A leucine at the end of a helix lies at the center of this site, where side chains from both the heavy and light chains of an antibody Fv meet it. The target is a LuxR C-terminal-related transcriptional regulator from the Rhizobium/Agrobacterium group.

Target sequence: MSSSYAQFLLSPPQQHEKLDVADEAIVQLLIEGATAKEIAETLSVSARTVEHRIERLKTRYGARNTVHLIAMLVTAHAEKMAEPKQG

Starting design: VH: QVQLQESGPGLVKPSETLSVTCTVSGGSISSSRQSWGWIRQPPGKGLEWIGSILSGKFAIYNPSLKSRVTISVDTSKNQFSLKLSSVTAADTAVYYCAREFKGTGPYGGSYDASAFAHWGQGTLVTVSS VL: DIQMTQSPSTLSASVGDSVTITCRASQSVYDDLAWYQQKPGKAPKLLIYKASNLYSGVPSRFSGSGSGTEFTLTISSLQPDDFATYYCQQNEDFTATFGQGTKLEIK

The two are predicted to dock like this:
């Protein structure tokens, strides 16, 4: 485990708050590689709605752009999936 | 005109899985611009949204029920179904399926003004020993 | 999660009266608010979508207003058919949260 991941995960408490249903859906689709237009089509909402929520997510995570946000989200997701499992 | 009809078991024992199916006619369940929902109403109480399937493929759920609920689609039968696991007496309700109406918003697109305009008649499911 | 609170819970009125029902959201839902009418043993019927737009076939004595966190449904010149339960519902966060309902009873 890289120490840079641990430092990133120890950022301010808002990183531990649950996303609302809309942001959770958008994050799931961003991690799967969907564009904002594809997300809007899949979720049956306007592209403007999707873009507005992505901008809010970029602010929340301190991302410079959408590519940076996706990289942050993929890294956090991969670390969560790599957590030890016990029977 | 879109028509929806629920079918369900009537009676389910506690701890088992409740299953209700909505059959759609007059439209395709798999349409990429249509969203379909499950709403329930305990006798004498208010409406509670359970979840929806968006564009025939993306499910979203009420956070309070998410751990127990699955919504699925059978395109060959033009149906979508609700499964609710580990039921208790609190899950006794009339179960409705519904289709979202997509109005036109000021910035375009039928996706911005969502509400449930087409409802089934509802089916009562009672959870009892 | 967004909470929707309706007031009053029960309202008594006479045919010919005008009544107002209020719905409050725990956070801004912009104009993503719908109103429904429900009679006993029947499915809800959509009345108003996007806070103020009258759904097709709904009489013009029904009107909706508001934005953000506070919304109203007004029914002018009540008819016998209007005595029912009314629900608001938001969908700003892609969920469909209903208010607890307002029962409109004949006085």
């Amino acid at each position: 485990m890289s120490s840079s991941y641990a430092q990133f995960l120890l950022s301010p408490p808002q990183q531990h708050e649950k996303l609302d249903v809309a942001d959770e859906a958008i994050v799931q689709l961003l991690i799967e590689g969907a564009t904002a237009k594809e997300i809007a089509e899949t979720l049956s909402v306007s592209a403007r709605t999707v873009e507005h929520r992505i901008e809010r997510l970029k602010t929340r995570y301190g991302a410079r752009n959408t590519v940076h946000l996706i990289a942050m989200l993929v890294t956090a997701h991969a670390e969560k999936m790599a957590e030890p499992k016990q029977g | 005109q879109v028509q929806l009809q629920e079918s369900g078991p009537g009676l389910v024992k506690p701890s088992e899985t409740l299953s209700v199916t909505c059959t759609v006619s007059g439209g395709s369940i798999s349409s990429s611009r249509q969203s379909w929902g499950w709403i329930r109403q305990p006798p004498g109480k208010g409406l509670e949204w359970i979840g929806s399937i968006l564009s025939g493929k993306f499910a979203i759920y009420n956070p309070s029920l998410k751990s127990r609920v699955t919504i699925s689609v059978d395109t060959s039968k033009n149906q979508f179904s609700l499964k609710l696991s580990s039921v208790t007496a609190a899950d006794t309700a009339v179960y409705y399926c519904a289709r979202e109406f997509k109005g036109t918003g000021p910035y375009g697109g039928s996706y911005d003004a969502s509400a449930f305009a087409h409802w089934g008649q509802g089916t009562l499911v009672t959870v009892s020993s | 999660d967004i909470q929707m609170t309706q007031s009053p819970s029960t309202l008594s009125a006479s045919v010919g009266d005008s009544v107002t029902i209020t719905c409050r959201a725990s956070q801004s839902v912009y104009d993503d608010l719908a109103w429904y009418q429900q009679k006993p043993g029947k499915a809800p019927k959509l009345l108003i979508y996007k806070a103020s737009n009258l759904y097709s076939g709904v009489p013009s004595r029904f009107s909706g207003s508001g934005s953000g966190t506070e919304f109203t449904l007004t029914i002018s010149s009540l008819q016998p058919d209007d005595f029912a339960t009314y629900y608001c519902q938001q969908n700003e966060d892609f969920t469909a949260t209903f208010g607890q309902g307002t029962k409109l009873e004949i006085k």

That leucine is target L43. Numbering is sequential along each chain, and binder residues are marked heavy or light; all others belong to the target. Structures and outcomes alike are computed predictions, and real binding may differ.

## Trial 1

Here heavy L54->A + light A96->I is predicted to raise binding. Heavy A54 still rests against L43, while light 96 has no steady contact either way. The pose shifts, bringing heavy R33 onto E41 and light Y30 onto R48 but breaking the heavy K66 salt bridge to E24. This reseating may explain the gain. The variant becomes the working design.

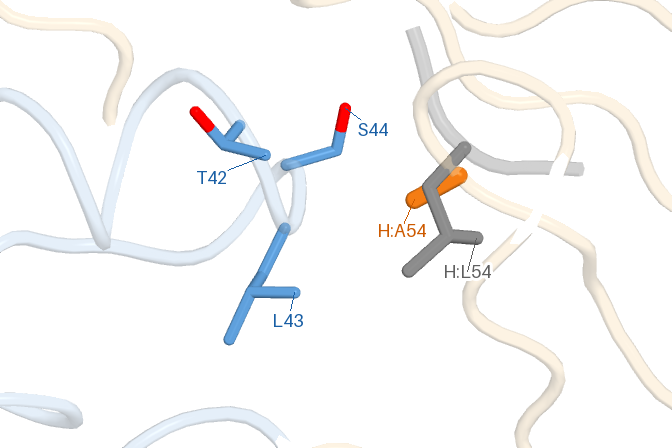
Heavy L54->A, old side chain gray and new orange, with target T42, L43 and S44 in blue. Dashes in these pictures mark polar contacts in a single prediction; the text follows the consensus of the predictions, so the two can differ.

## Trial 2

Given heavy G109->A + light E92->H, the model would expect essentially unaltered binding. Light 92 loses its salt bridge to R48, and heavy 109 stays off the target. New packing by heavy D112 and A113 may compensate. Neither mutation is kept.

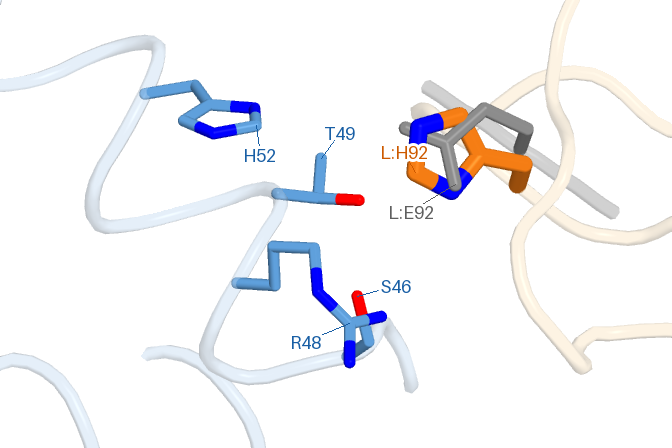
Light E92->H with target S46, R48, T49 and H52.

## Trial 3

Set against the working design, heavy E100->H + light D93->L shows far inferior predicted binding. Beforehand, light D93 pairs with R53 and heavy E100 grazes S44. Losing that charge pair could matter, but the variant has no reliable pose to inspect. It is dropped.

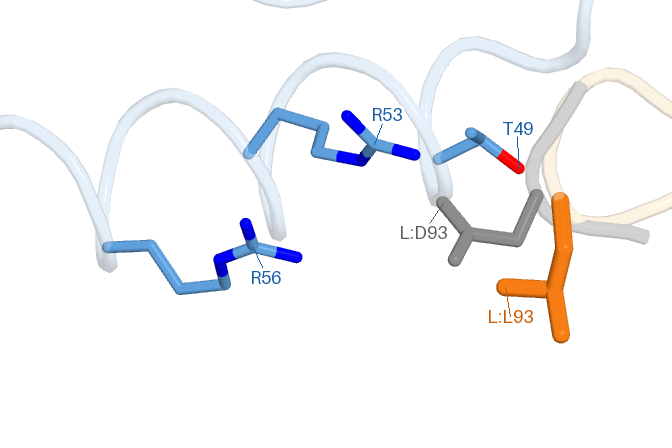
Light D93->L with target T49, R53 and R56.

## Trial 4

Under heavy G109->L + heavy S110->G, the modelled interface becomes weaker. Neither CDR-H3 position steadily touches the target before or after, so the contacts leave this unexplained. The working design stands.

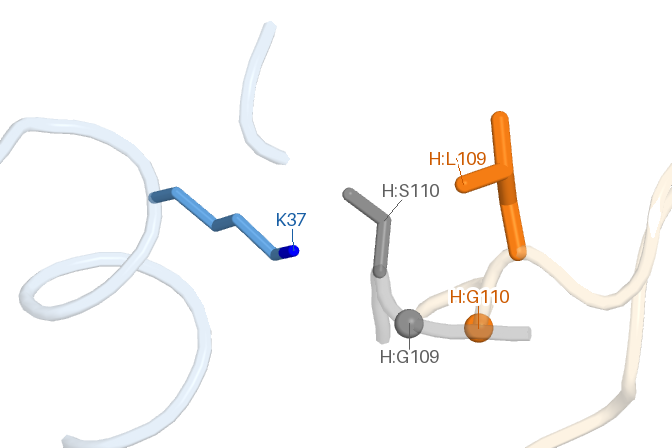
Heavy G109->L + heavy S110->G with target K37.

## Trial 5

With heavy S55->Y + light F94->Y, the binder is expected to grip far worse. In the working design, heavy S55 hydrogen-bonds to the T42 backbone, and light F94 lies among A22, I26, L43 and V45. Extra bulk or a buried hydroxyl may disrupt the fit, though the new pose is too uncertain to tell. Both mutations are discarded.

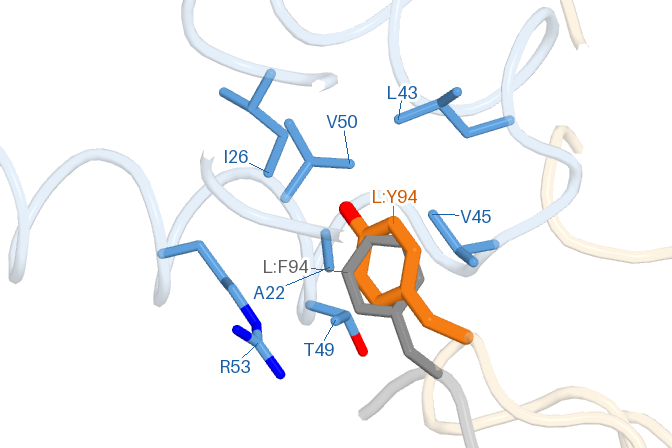
Light F94->Y with target A22, I26, L43 and V45.

## Trial 6

With heavy R33->K + heavy S55->G applied, predicted binding is roughly maintained. Heavy K33 only brushes E41, but heavy G55 bonds to T42 backbone to backbone, suggesting that the serine side chain is dispensable. The pair is not adopted.

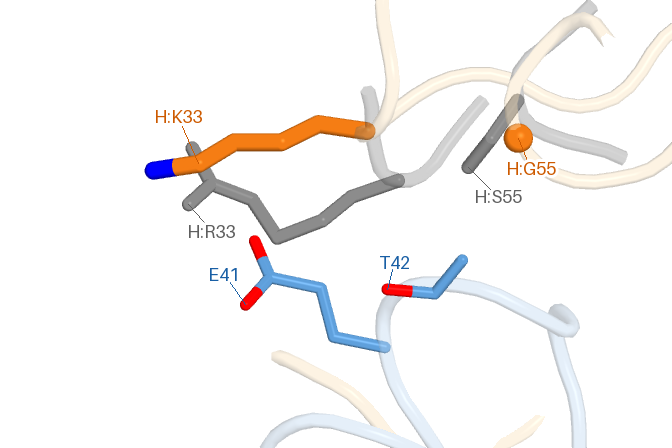
Heavy R33->K + heavy S55->G with target E41 and T42.

## Trial 7

Here heavy K102->R + light D32->G keeps computed binding about steady. The light D32 salt bridge to R48 disappears, while heavy R102 hydrogen-bonds to the E41 backbone and light E92 to S46 and T49. Gains and losses plausibly cancel. The working design is unchanged.

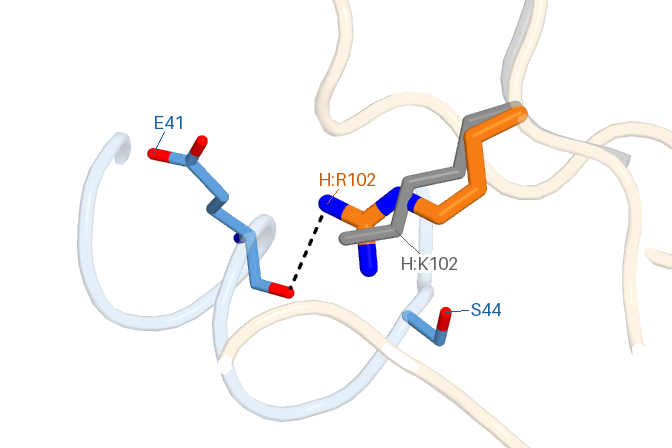
Heavy K102->R with target E41 and S44.

## Trial 8

Given heavy F58->W + light D31->Y, the model would expect diminished binding. In CDR-H2, heavy W58 retains A25, L29 and L43 but loses T42, so the larger ring may fit less well. Light 31 also loses its faint contact with R48. Neither mutation carries forward.

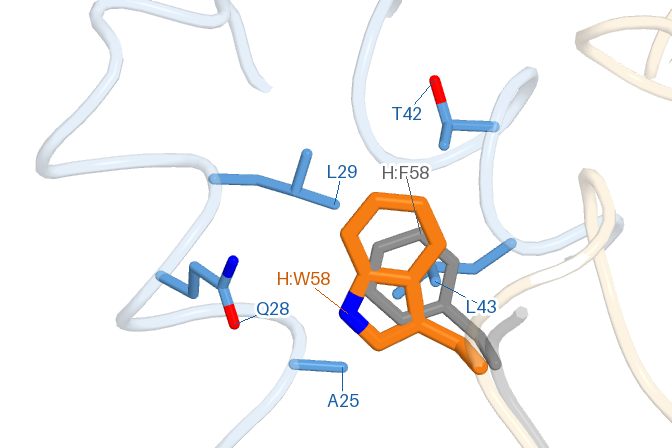
Heavy F58->W with target A25, L29, T42 and L43.

## Trial 9

Compared with the working design, heavy R33->Y + heavy E100->M shows superior predicted binding. Heavy Y33 in CDR-H1 covers T42 as well as E41, heavy 100 gives up a marginal S44 contact, and heavy D112 and A113 settle against A40 and V45. Broader packing or removal of the glutamate's charge could be responsible. Both mutations enter the working design.

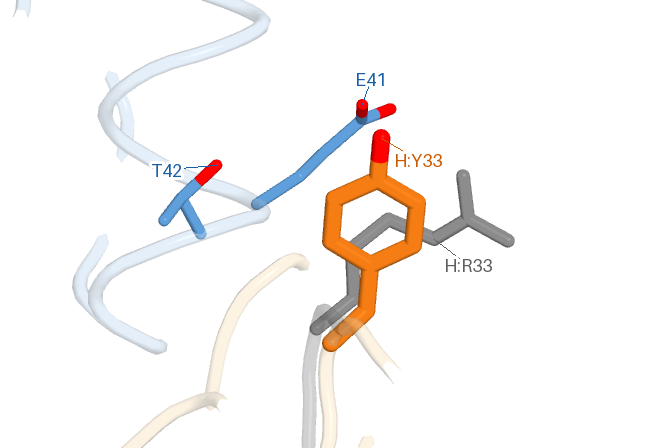
Heavy R33->Y with target E41 and T42.

## Trial 10

Under heavy Y33->V + light F94->W, the interface is predicted to weaken. The shorter heavy V33 no longer reaches T42. Light W94 keeps the same neighbors, but heavy I60 loses V21 and A22, perhaps displaced by the bigger ring. The variant is set aside.

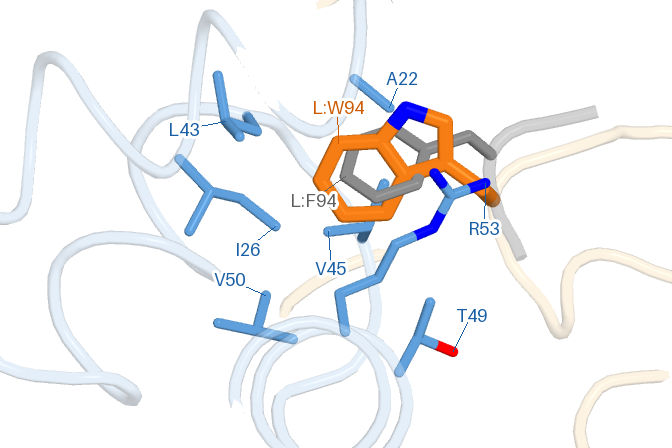
Light F94->W with target A22, I26, L43, V45 and R53.

## Trial 11

With heavy D112->F + light F94->W, the modelled binder grips far worse. Heavy 112 moves from A40 to S44, light 94 loses R53, and heavy K102 loses its bond to the E41 backbone. Heavy I60 again leaves V21 and A22, which hints at crowding by the tryptophan without isolating it. Neither mutation is retained.

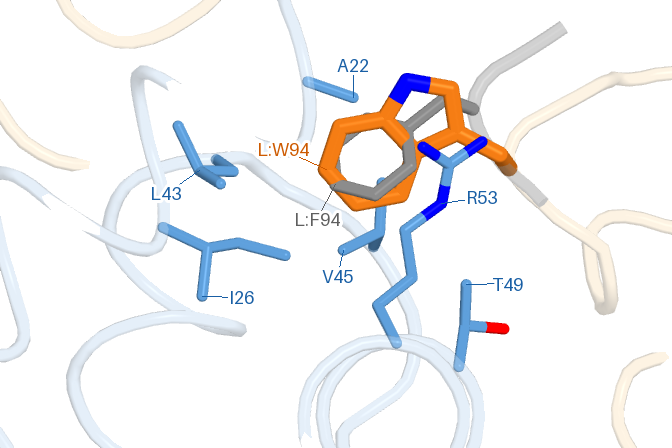
Light F94->W with target A22, L43, T49 and R53.

## Trial 12

With light D32->K + light K50->I applied, binding is predicted to be reduced. Light 50 has no steady contact in either form. The charge reversal at light 32 is the likelier cause, since it removes the R48 salt bridge and may repel that arginine. The working design stays.

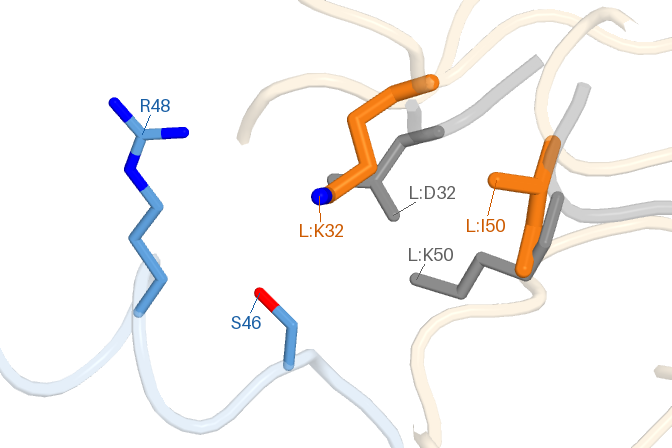
Light D32->K + light K50->I with target S46 and R48.

## Trial 13

Here heavy F58->L + light D31->N lowers computed binding. Heavy L58 picks up V21 but loses L29 and T42. Light N31 gains a hydrogen bond to R48, while light E92 loses one to T49. Leucine may be too small to span the patch. The pair is rejected.

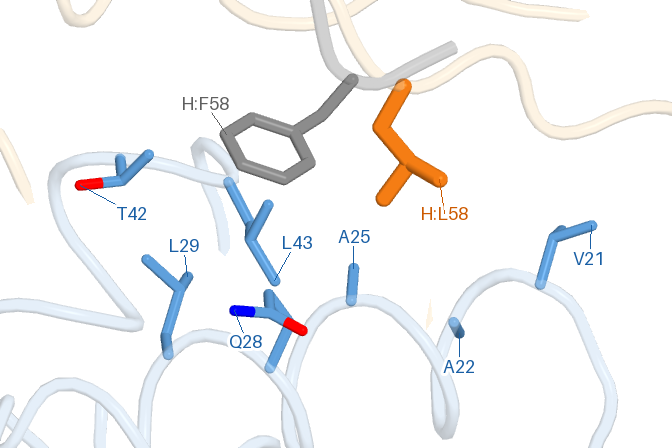
Heavy F58->L with target V21, A25, L29, T42 and L43.

## Trial 14

Given heavy K57->R + heavy I60->F, the model would expect improved binding. Heavy 57, previously without a steady partner, forms a salt bridge with E32. Heavy F60 keeps V21 and A22 and extends to A25 and L43, covering more nonpolar surface. Either could supply the gain, and both join the working design.

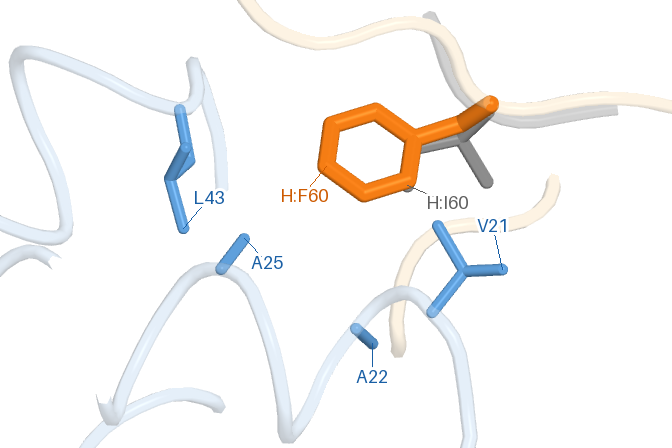
Heavy I60->F with target V21, A22, A25 and L43.

## Trial 15

The heavy A59->T + heavy D112->E variant is about indistinguishable from the working design in predicted binding. Heavy 59 still skims V21. Heavy 112 loses its K37 salt bridge and A47 backbone bond but escapes the like charge of E41, possibly an even trade. Neither mutation is kept.

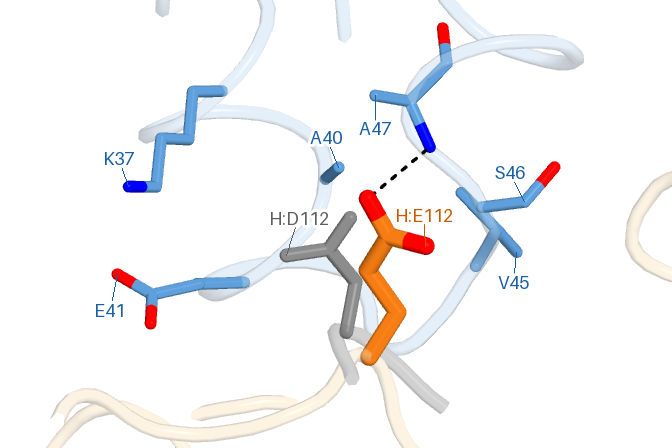
Heavy D112->E with target K37, A40, E41 and A47.

## Trial 16

Under heavy F58->T + heavy M100->E, the computed interface becomes far weaker. Heavy T58 makes only glancing contact with V21, A25 and L43, and heavy F60 and A113 also lose packing. The restored heavy E100 hydrogen-bonds to S44, apparently too little to offset these losses. The variant is discarded.

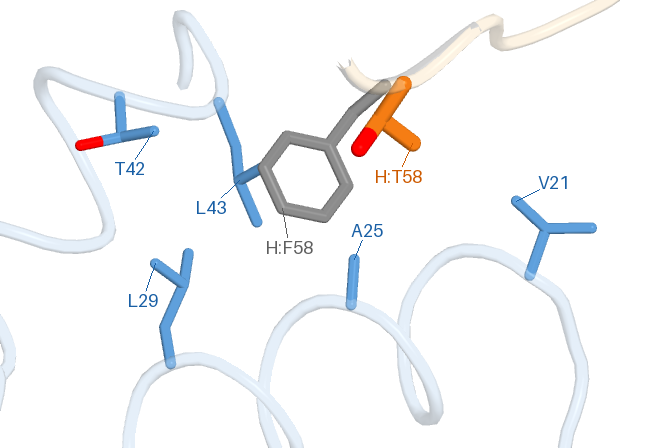
Heavy F58->T with target V21, A25, L29, T42 and L43.

## The resulting design

The best design comes from trial 14 and is predicted to bind far better than the start, with a confidently modelled interface. It carries heavy R33->Y + L54->A + K57->R + I60->F + E100->M, and light A96->I.

Final sequence: VH: QVQLQESGPGLVKPSETLSVTCTVSGGSISSSYQSWGWIRQPPGKGLEWIGSIASGRFAFYNPSLKSRVTISVDTSKNQFSLKLSSVTAADTAVYYCARMFKGTGPYGGSYDASAFAHWGQGTLVTVSS VL: DIQMTQSPSTLSASVGDSVTITCRASQSVYDDLAWYQQKPGKAPKLLIYKASNLYSGVPSRFSGSGSGTEFTLTISSLQPDDFATYYCQQNEDFTITFGQGTKLEIK

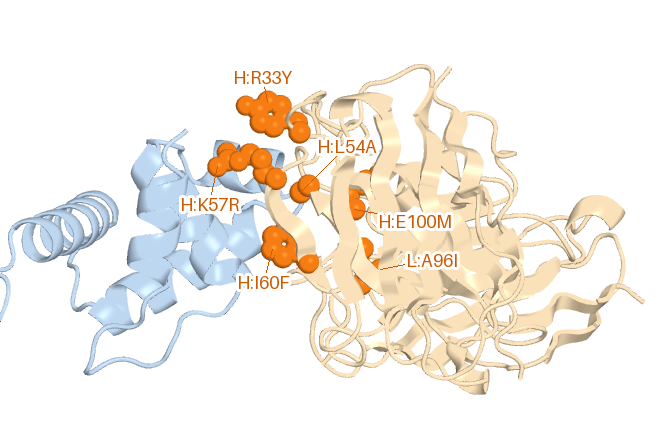
The final complex, target pale blue and binder pale orange, with side chains that differ from the start as orange spheres.

## What the target wants

The predictions favor an aromatic core around target L43, with phenylalanine at heavy 58, heavy 60 and light 94. Beside it they favor small residues at heavy 54 and 55, and tyrosine at heavy 33 across E41 and T42. At the rim they favor complementary charges: heavy R57 for E32, light D32 for R48 and light D93 for R53. Heavy 102 and light 92 appear more tolerant.

Because mutations come in pairs, cautions about single positions remain inferences. The predictions disfavor variants that shrink or enlarge heavy F58, enlarge light F94, put bulky side chains at heavy 55 or 112, remove the acid facing R53, or place a positive charge at light 32 opposite R48.